# Mutating a minibinder against a Sanguibacter DUF3168 protein

Target, a DUF3168 domain-containing protein from Sanguibacter: MLAHIESIKAALVPLGWQVHYVNVPEPPTFPYVLLWSGTGDPGSEPPLCGPMDDLEAVVGVTVVAGSPEGVLMVQSAVRAVLSPGDARTRLTVAGRAASLKRTGGQTVQVDRDVKIPGTNTSPAFSVDLYDLHSTPAT

Starting minibinder, 71 residues: SMERLLARHLEAALDMAKEKDRQGDDRLTDLTLDLLQSRIELHADNPYVREFERTYRRFADSYRRRKRARQ

Structure prediction before any mutation:
Amino acid sequence: MLAHIESIKAALVPLGWQVHYVNVPEPPTFPYVLLWSGTGDPGSEPPLCGPMDDLEAVVGVTVVAGSPEGVLMVQSAVRAVLSPGDARTRLTVAGRAASLKRTGGQTVQVDRDVKIPGTNTSPAFSVDLYDLHSTPAT
Amino acid sequence: SMERLLARHLEAALDMAKEKDRQGDDRLTDLTLDLLQSRIELHADNPYVREFERTYRRFADSYRRRKRARQ
């Protein structure tokens, strides 16, 4: 899983926004992209390991920005990199036949219980889910 | 706080798991619940995530019972 997360981060680097995995710095720089996944941690097993070397997982991709418009702009760019047109798209991972497909997303939300430091503005966010499939390359 | 915002992200993903369950897509429901379980474990010291875990557990237990009954 970690190699897959690193590859997703590498694919997003050219966009120029901060990309985090698991932890977000305090204070964060807006906008940012947060990656999260269910595999690669001690005591966490994918529920659907078929052959021992196959990987199937859902990866969460959260965009956070200072406005709904900022979320939409960043999210559109992220989707175009990871799963253009929601098509299953190759993810380059050494020694693996890996791919991503966006399978879910919600409308932009504003977290009114949180304020951006130094403002009266609440952060906006949206979560996309990507279906990760990865097998050993033959 | 950023701790609360994290719980909001998890709530959004649970809603998407519920949608996949309604569509009869057990594979994506299971994968999304696995994602959520991993995040709950990693953020066990976050009080908003601890509160979210109760909602997650209720749905996950109900879904798994229904899935077993279909087998």

The binder laid two helices across the target's strands and adjoining loops. The site had a hydrophobic middle, including Trp36, Val58, Phe125, Val127 and Leu129, flanked by acidic patches at Asp111/Asp113 and Glu56/Asp131. All structures and binding outcomes here were computed, and none came from an assay.

## Step 1: p.Leu10Phe and p.Lys20Tyr

Together, p.Leu10Phe and p.Lys20Tyr were predicted to boost binding, and both were carried forward. On helix 1, Phe10 lay against target Trp36, as leucine had. Tyr20 kept lysine's hydrogen bond to the backbone of target Thr103 and added bonds to that side chain and the Gly104 backbone. Neither mutation could be credited separately.

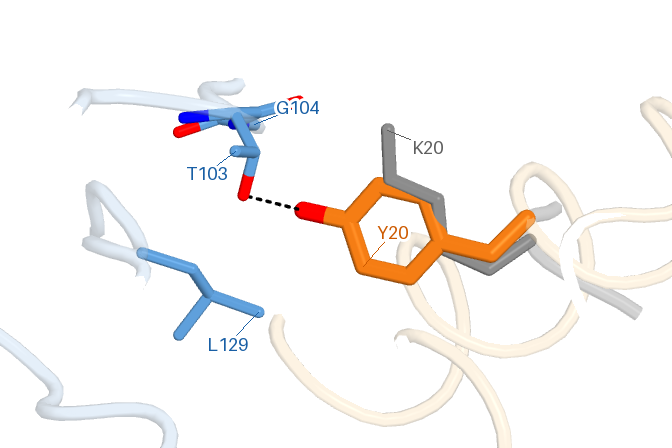
p.Lys20Tyr beside target Thr103, Gly104 and Leu129, with the old side chain gray, the new one orange and target residues blue. Throughout, dashed lines are the polar contacts of just the one model drawn; the discussion ignores those that don't recur across predictions.

## Step 2: p.Leu5Phe and p.Arg39Leu

With p.Leu5Phe and p.Arg39Leu, predicted affinity fell, and the pair was dropped. Phe5 reached target Val64 but lost Pro123, while binder Arg8 and His9 stopped packing against target Phe125, perhaps displaced by the ring. On helix 2, Leu39 still touched target Trp36 but could not replace arginine's hydrogen bond to the Ser37 backbone.

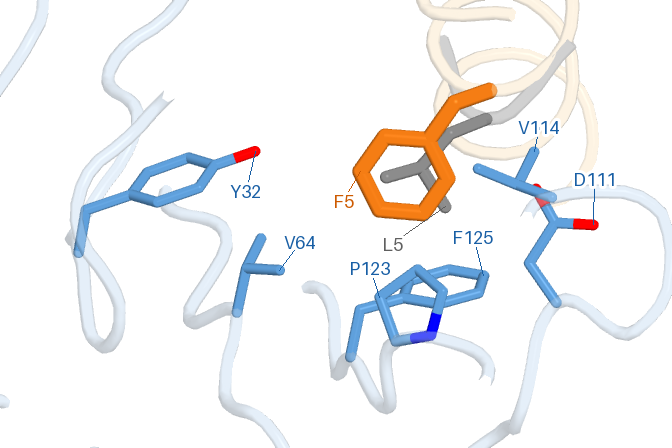
p.Leu5Phe among target Val64, Asp111, Pro123 and Phe125.

## Step 3: p.Leu35Met

The mutation p.Leu35Met was predicted to be tolerated, without a gain worth keeping. Methionine preserved leucine's contacts with target Trp36, Ser37 and Val58 and added Gly38, suggesting that either hydrophobic chain could cover this surface.

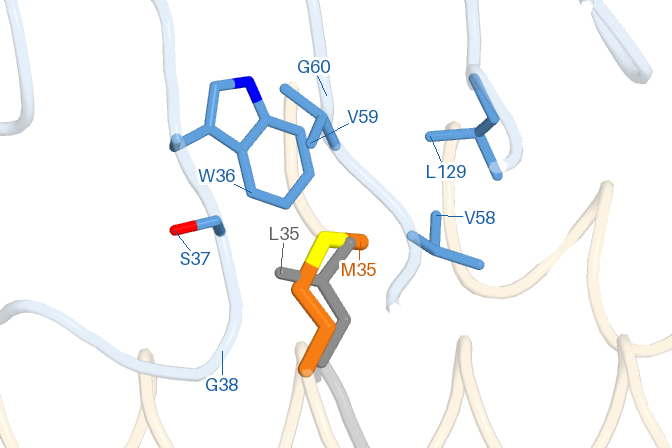
p.Leu35Met near target Trp36, Ser37, Gly38 and Val58.

## Step 4: p.Arg8Tyr

Introducing p.Arg8Tyr was predicted to diminish binding sharply, so arginine stayed. Tyrosine still packed against target Asp111 and Phe125, but the salt bridges to Asp111 and Asp113 vanished. Packing apparently could not substitute for positive charge beside this acidic loop.

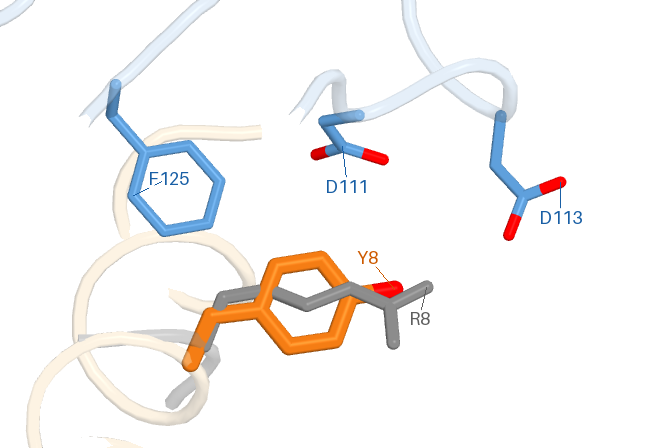
p.Arg8Tyr with target Asp111, Asp113 and Phe125.

## Step 5: p.Arg8Leu and p.Tyr20Phe

Combining p.Arg8Leu with p.Tyr20Phe lowered predicted affinity, and neither was kept. Leu8 retained arginine's packing but formed no salt bridges. Phe20 gave up the hydrogen bonds to target Thr103 and Gly104 while gaining contact with Leu129. Given step 4, the missing charge was a plausible cause.

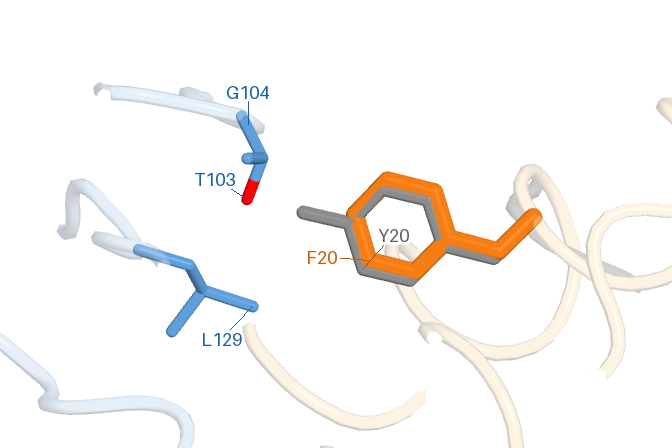
p.Tyr20Phe beside target Thr103, Gly104 and Leu129.

## Step 6: p.Arg8Ile and p.Leu31Ile

The pair p.Arg8Ile and p.Leu31Ile was predicted to be severely damaging and was discarded. Previously, Arg8 had paired with the target's aspartates and Leu31 had rested on target Glu56, Ala57 and Val58. The mutant could not be placed reliably, so its contacts were unknown. Lost charge may have contributed, as may the β-branching of isoleucine, which suits helices less well than leucine.

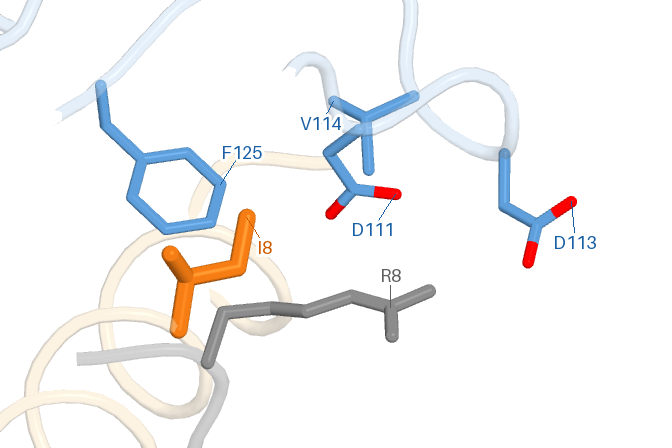
p.Arg8Ile with target Asp111, Asp113 and Phe125.

## Step 7: p.Tyr20Phe and p.Arg27Glu

Predicted affinity fell under p.Tyr20Phe and p.Arg27Glu, leaving the best design so far unchanged. Phe20 again traded hydrogen bonds for packing. On helix 2, Arg27 had formed salt bridges with target Glu56 and Asp131 and a hydrogen bond with His133. Glutamate lost these and brought negative charge close to Glu56, probably replacing attraction with repulsion.

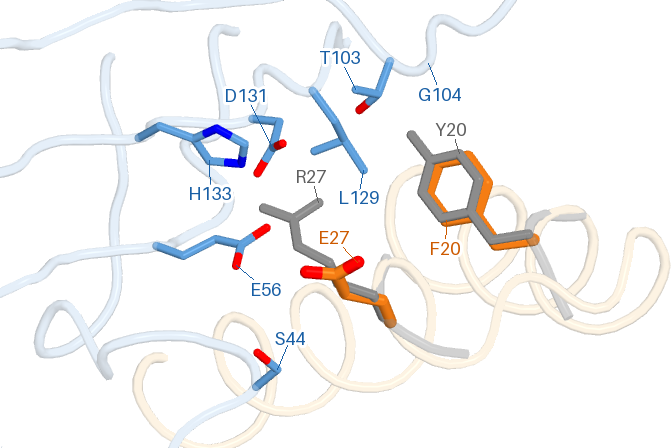
p.Tyr20Phe and p.Arg27Glu with target Glu56, Thr103, Asp131 and His133.

## Step 8: p.His9Gln

On its own, p.His9Gln was predicted to be advantageous, and it joined the best design so far. Glutamine kept histidine's packing against target Thr62, Phe125 and Val127 and added a hydrogen bond to Thr62. The benefit may have come from removing a rigid ring that fitted poorly, rather than from the bond itself.

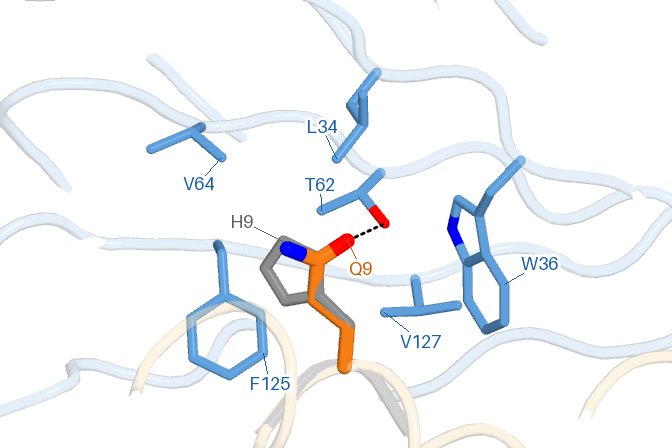
p.His9Gln among target Trp36, Thr62, Phe125 and Val127.

## Step 9: p.Ala12Gln

After p.Ala12Gln, predicted affinity held steady, and alanine was retained. Alanine had packed against target Val127. Glutamine also reached Gln106, Gln109 and Phe125, hydrogen bonding to Gln109 and to the backbones of Thr107 and Val127. Those bonds may only have repaid the cost of shedding water and immobilizing a flexible chain.

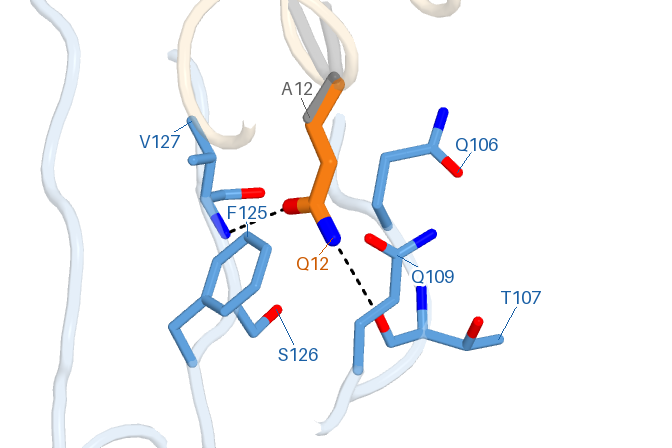
p.Ala12Gln near target Gln106, Thr107, Gln109 and Val127.

## Step 10: p.Gln9His and p.Phe10Tyr

Jointly, p.Gln9His and p.Phe10Tyr were predicted to diminish binding and were set aside. His9 lacked glutamine's hydrogen bond to target Thr62 and its contact with Phe125, whereas Tyr10 met Trp36 as phenylalanine had. Reversing step 8 could account for the decline, leaving the effect of Tyr10 unresolved.

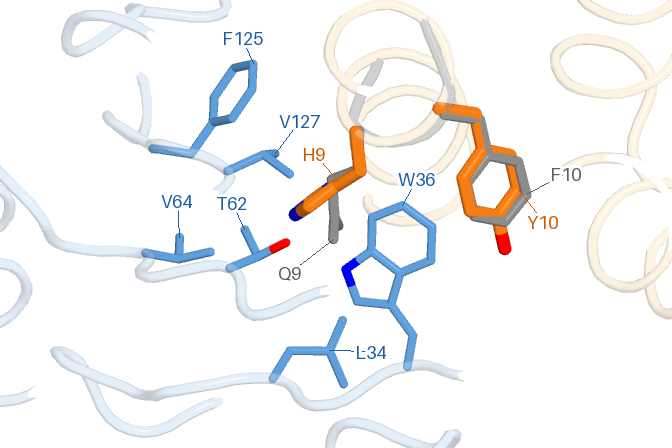
p.Gln9His and p.Phe10Tyr with target Trp36, Thr62, Phe125 and Val127.

## Step 11: p.Ser38Asn and p.Arg39Gln

With p.Ser38Asn and p.Arg39Gln, predicted affinity rose, and both entered the best design so far. Ser38 had only grazed the target, but the longer asparagine hydrogen bonded to the backbone of target Ser37 and packed against Thr39. Gln39 kept arginine's contact with target Trp36 and its bond to the Ser37 backbone, though it lost Val22. Binder Asp34 also gained hydrogen bonds to target Thr39. This polar network plausibly explained the gain, but neither mutation was tested alone.

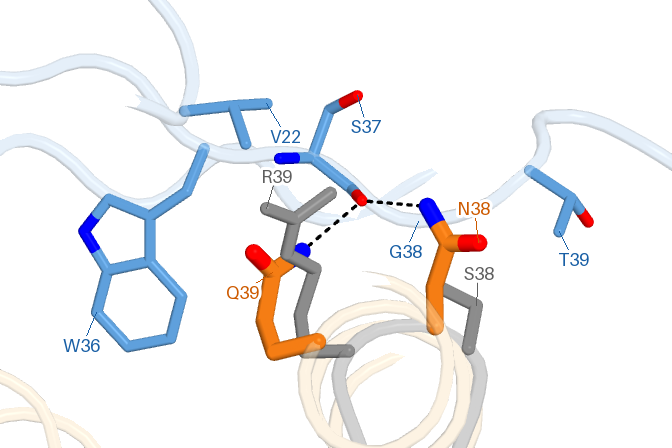
p.Ser38Asn and p.Arg39Gln beside target Val22, Trp36, Ser37 and Thr39.

## Step 12: p.Leu5Met and p.Arg8Lys

The combination of p.Leu5Met and p.Arg8Lys was predicted to be tolerated and was not adopted. Met5 kept leucine's contacts with target Val64, Pro123 and Phe125. Lys8 lost the salt bridge to target Asp113 but preserved the one to Asp111, suggesting that positive charge mattered more than arginine's particular shape.

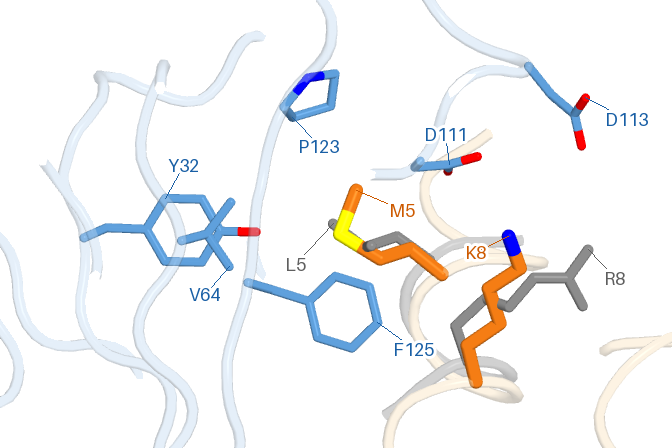
p.Leu5Met and p.Arg8Lys with target Val64, Asp111, Asp113 and Phe125.

## Step 13: p.Leu31Glu

The mutation p.Leu31Glu was predicted to be damaging, so leucine remained. Of leucine's packing against target Glu56, Ala57 and Val58, glutamate kept only Val58. Its carboxylate also lay near Glu56, so repulsion probably compounded the lost packing.

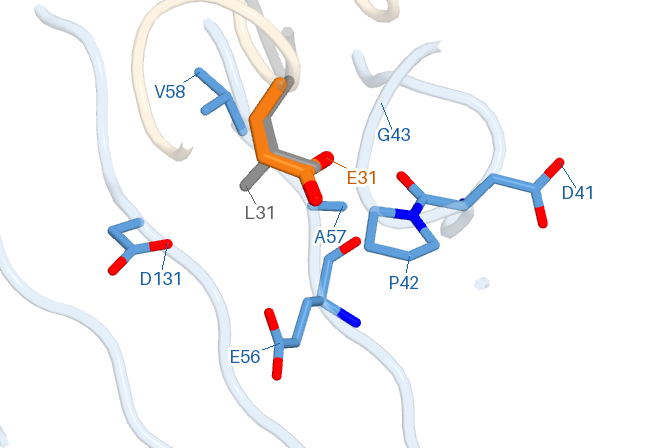
p.Leu31Glu near target Glu56, Ala57 and Val58.

## Step 14: p.Tyr20Phe

Alone, p.Tyr20Phe left predicted affinity about level, and tyrosine was kept. The ring stayed against target Thr103 and gained Leu129, while the hydrogen bonds to Thr103 and Gly104 disappeared. The hydroxyl thus seemed dispensable, which pointed to p.Arg8Leu and p.Arg27Glu as the likely liabilities in steps 5 and 7.

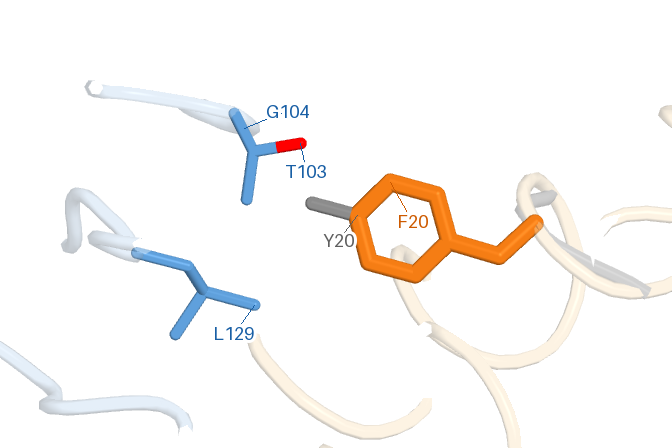
p.Tyr20Phe with target Thr103, Gly104 and Leu129.

## Step 15: p.Gln9Val

Predicted binding hardly moved with p.Gln9Val, which was not carried forward. Valine could not hydrogen bond to target Thr62, but it kept the packing against Trp36 and Thr62 and added Phe125 and Val127. Hydrophobic contact evidently could stand in for glutamine's bond.

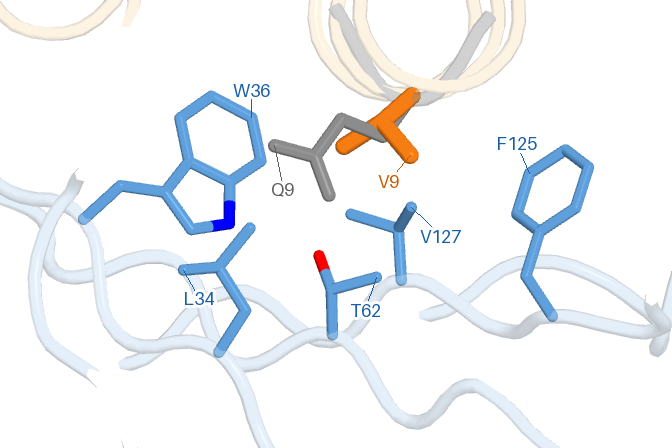
p.Gln9Val among target Trp36, Thr62, Phe125 and Val127.

## Step 16: p.Phe10Met

The effect of p.Phe10Met was predicted to be neutral, and phenylalanine stayed. Methionine only brushed target Trp36, where the ring had packed, while binder Gln9 gained a hydrogen bond to that tryptophan. An aromatic side chain appeared optional here.

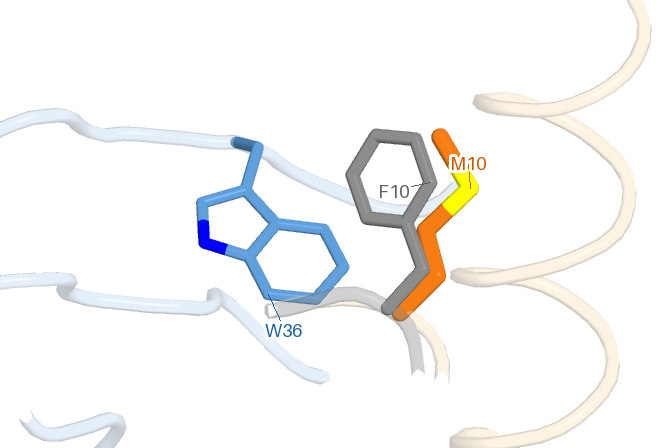
p.Phe10Met beside target Trp36.

## Step 17: p.Ala12Val and p.Tyr20Asn

Together, p.Ala12Val and p.Tyr20Asn were predicted to be tolerated, and neither was retained. Val12 lost alanine's backbone hydrogen bond with target Gln106 but extended its packing from Val127 to Gln106 and Phe125. Asn20 kept none of tyrosine's contacts consistently. Either position 20 contributed little or valine offset the loss.

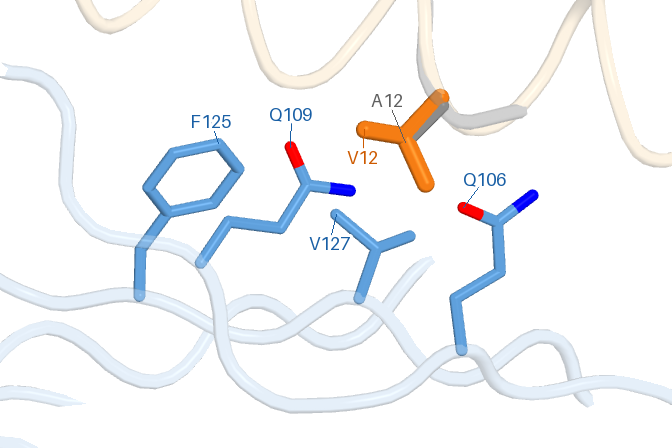
p.Ala12Val near target Gln106, Phe125 and Val127.

## Step 18: p.Leu6Met and p.Leu28Ala

With p.Leu6Met and p.Leu28Ala, predicted affinity was essentially unchanged, and the pair was not adopted. Met6 settled against target Leu34, which leucine had scarcely reached. Ala28 lost leucine's contacts with target Thr103 and Asp131. The effects may have cancelled, or both may have been small.

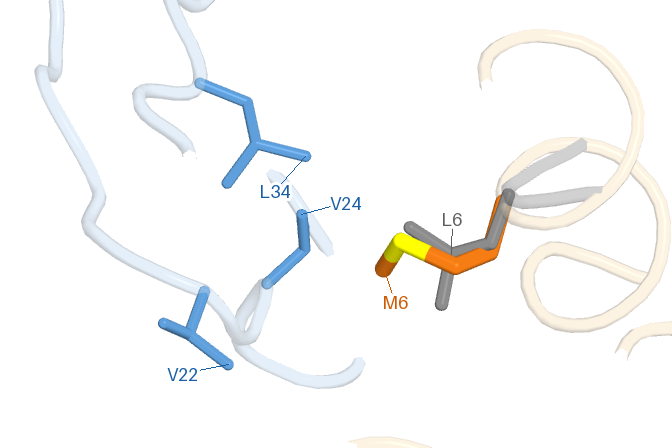
p.Leu6Met with target Val22, Val24 and Leu34.

## The final design

The best design overall came from step 11 and carried p.His9Gln, p.Leu10Phe, p.Lys20Tyr, p.Ser38Asn and p.Arg39Gln. It was predicted to bind far better than the starting design, with a confidently modelled interface.

Final sequence: SMERLLARQFEAALDMAKEYDRQGDDRLTDLTLDLLQNQIELHADNPYVREFERTYRRFADSYRRRKRARQ

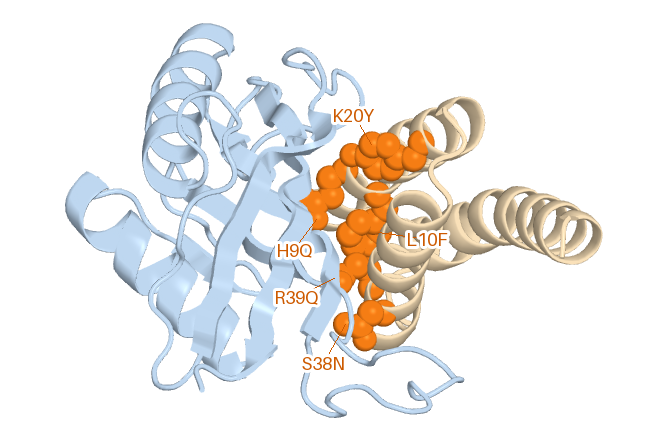
The final complex, with the target pale blue, the binder pale orange and side chains that differ from the start as orange spheres.

## What this target wants from a binder

The predictions favored positive charge facing both acidic patches: arginine, or possibly lysine, at binder position 8 for target Asp111 and Asp113, and arginine at 27 for target Glu56 and Asp131.

Between these, they favored aliphatic packing from leucine at binder position 31 and leucine or methionine at 5 and 35. Binder Ala13 and Met16 also covered the hydrophobic middle but were never varied. Glutamine or valine suited position 9, against target Thr62, and the Asn38 and Gln39 pair suited the exposed backbone of target Ser37. Binder positions 10, 12 and 20 accepted several side chains, and extra hydrogen bonds did not reliably raise predicted affinity.

The predictions argued against an uncharged residue at binder position 8, histidine at 9, glutamate at 27 or 31 beside target Glu56, and the combination of Phe5 with Leu39.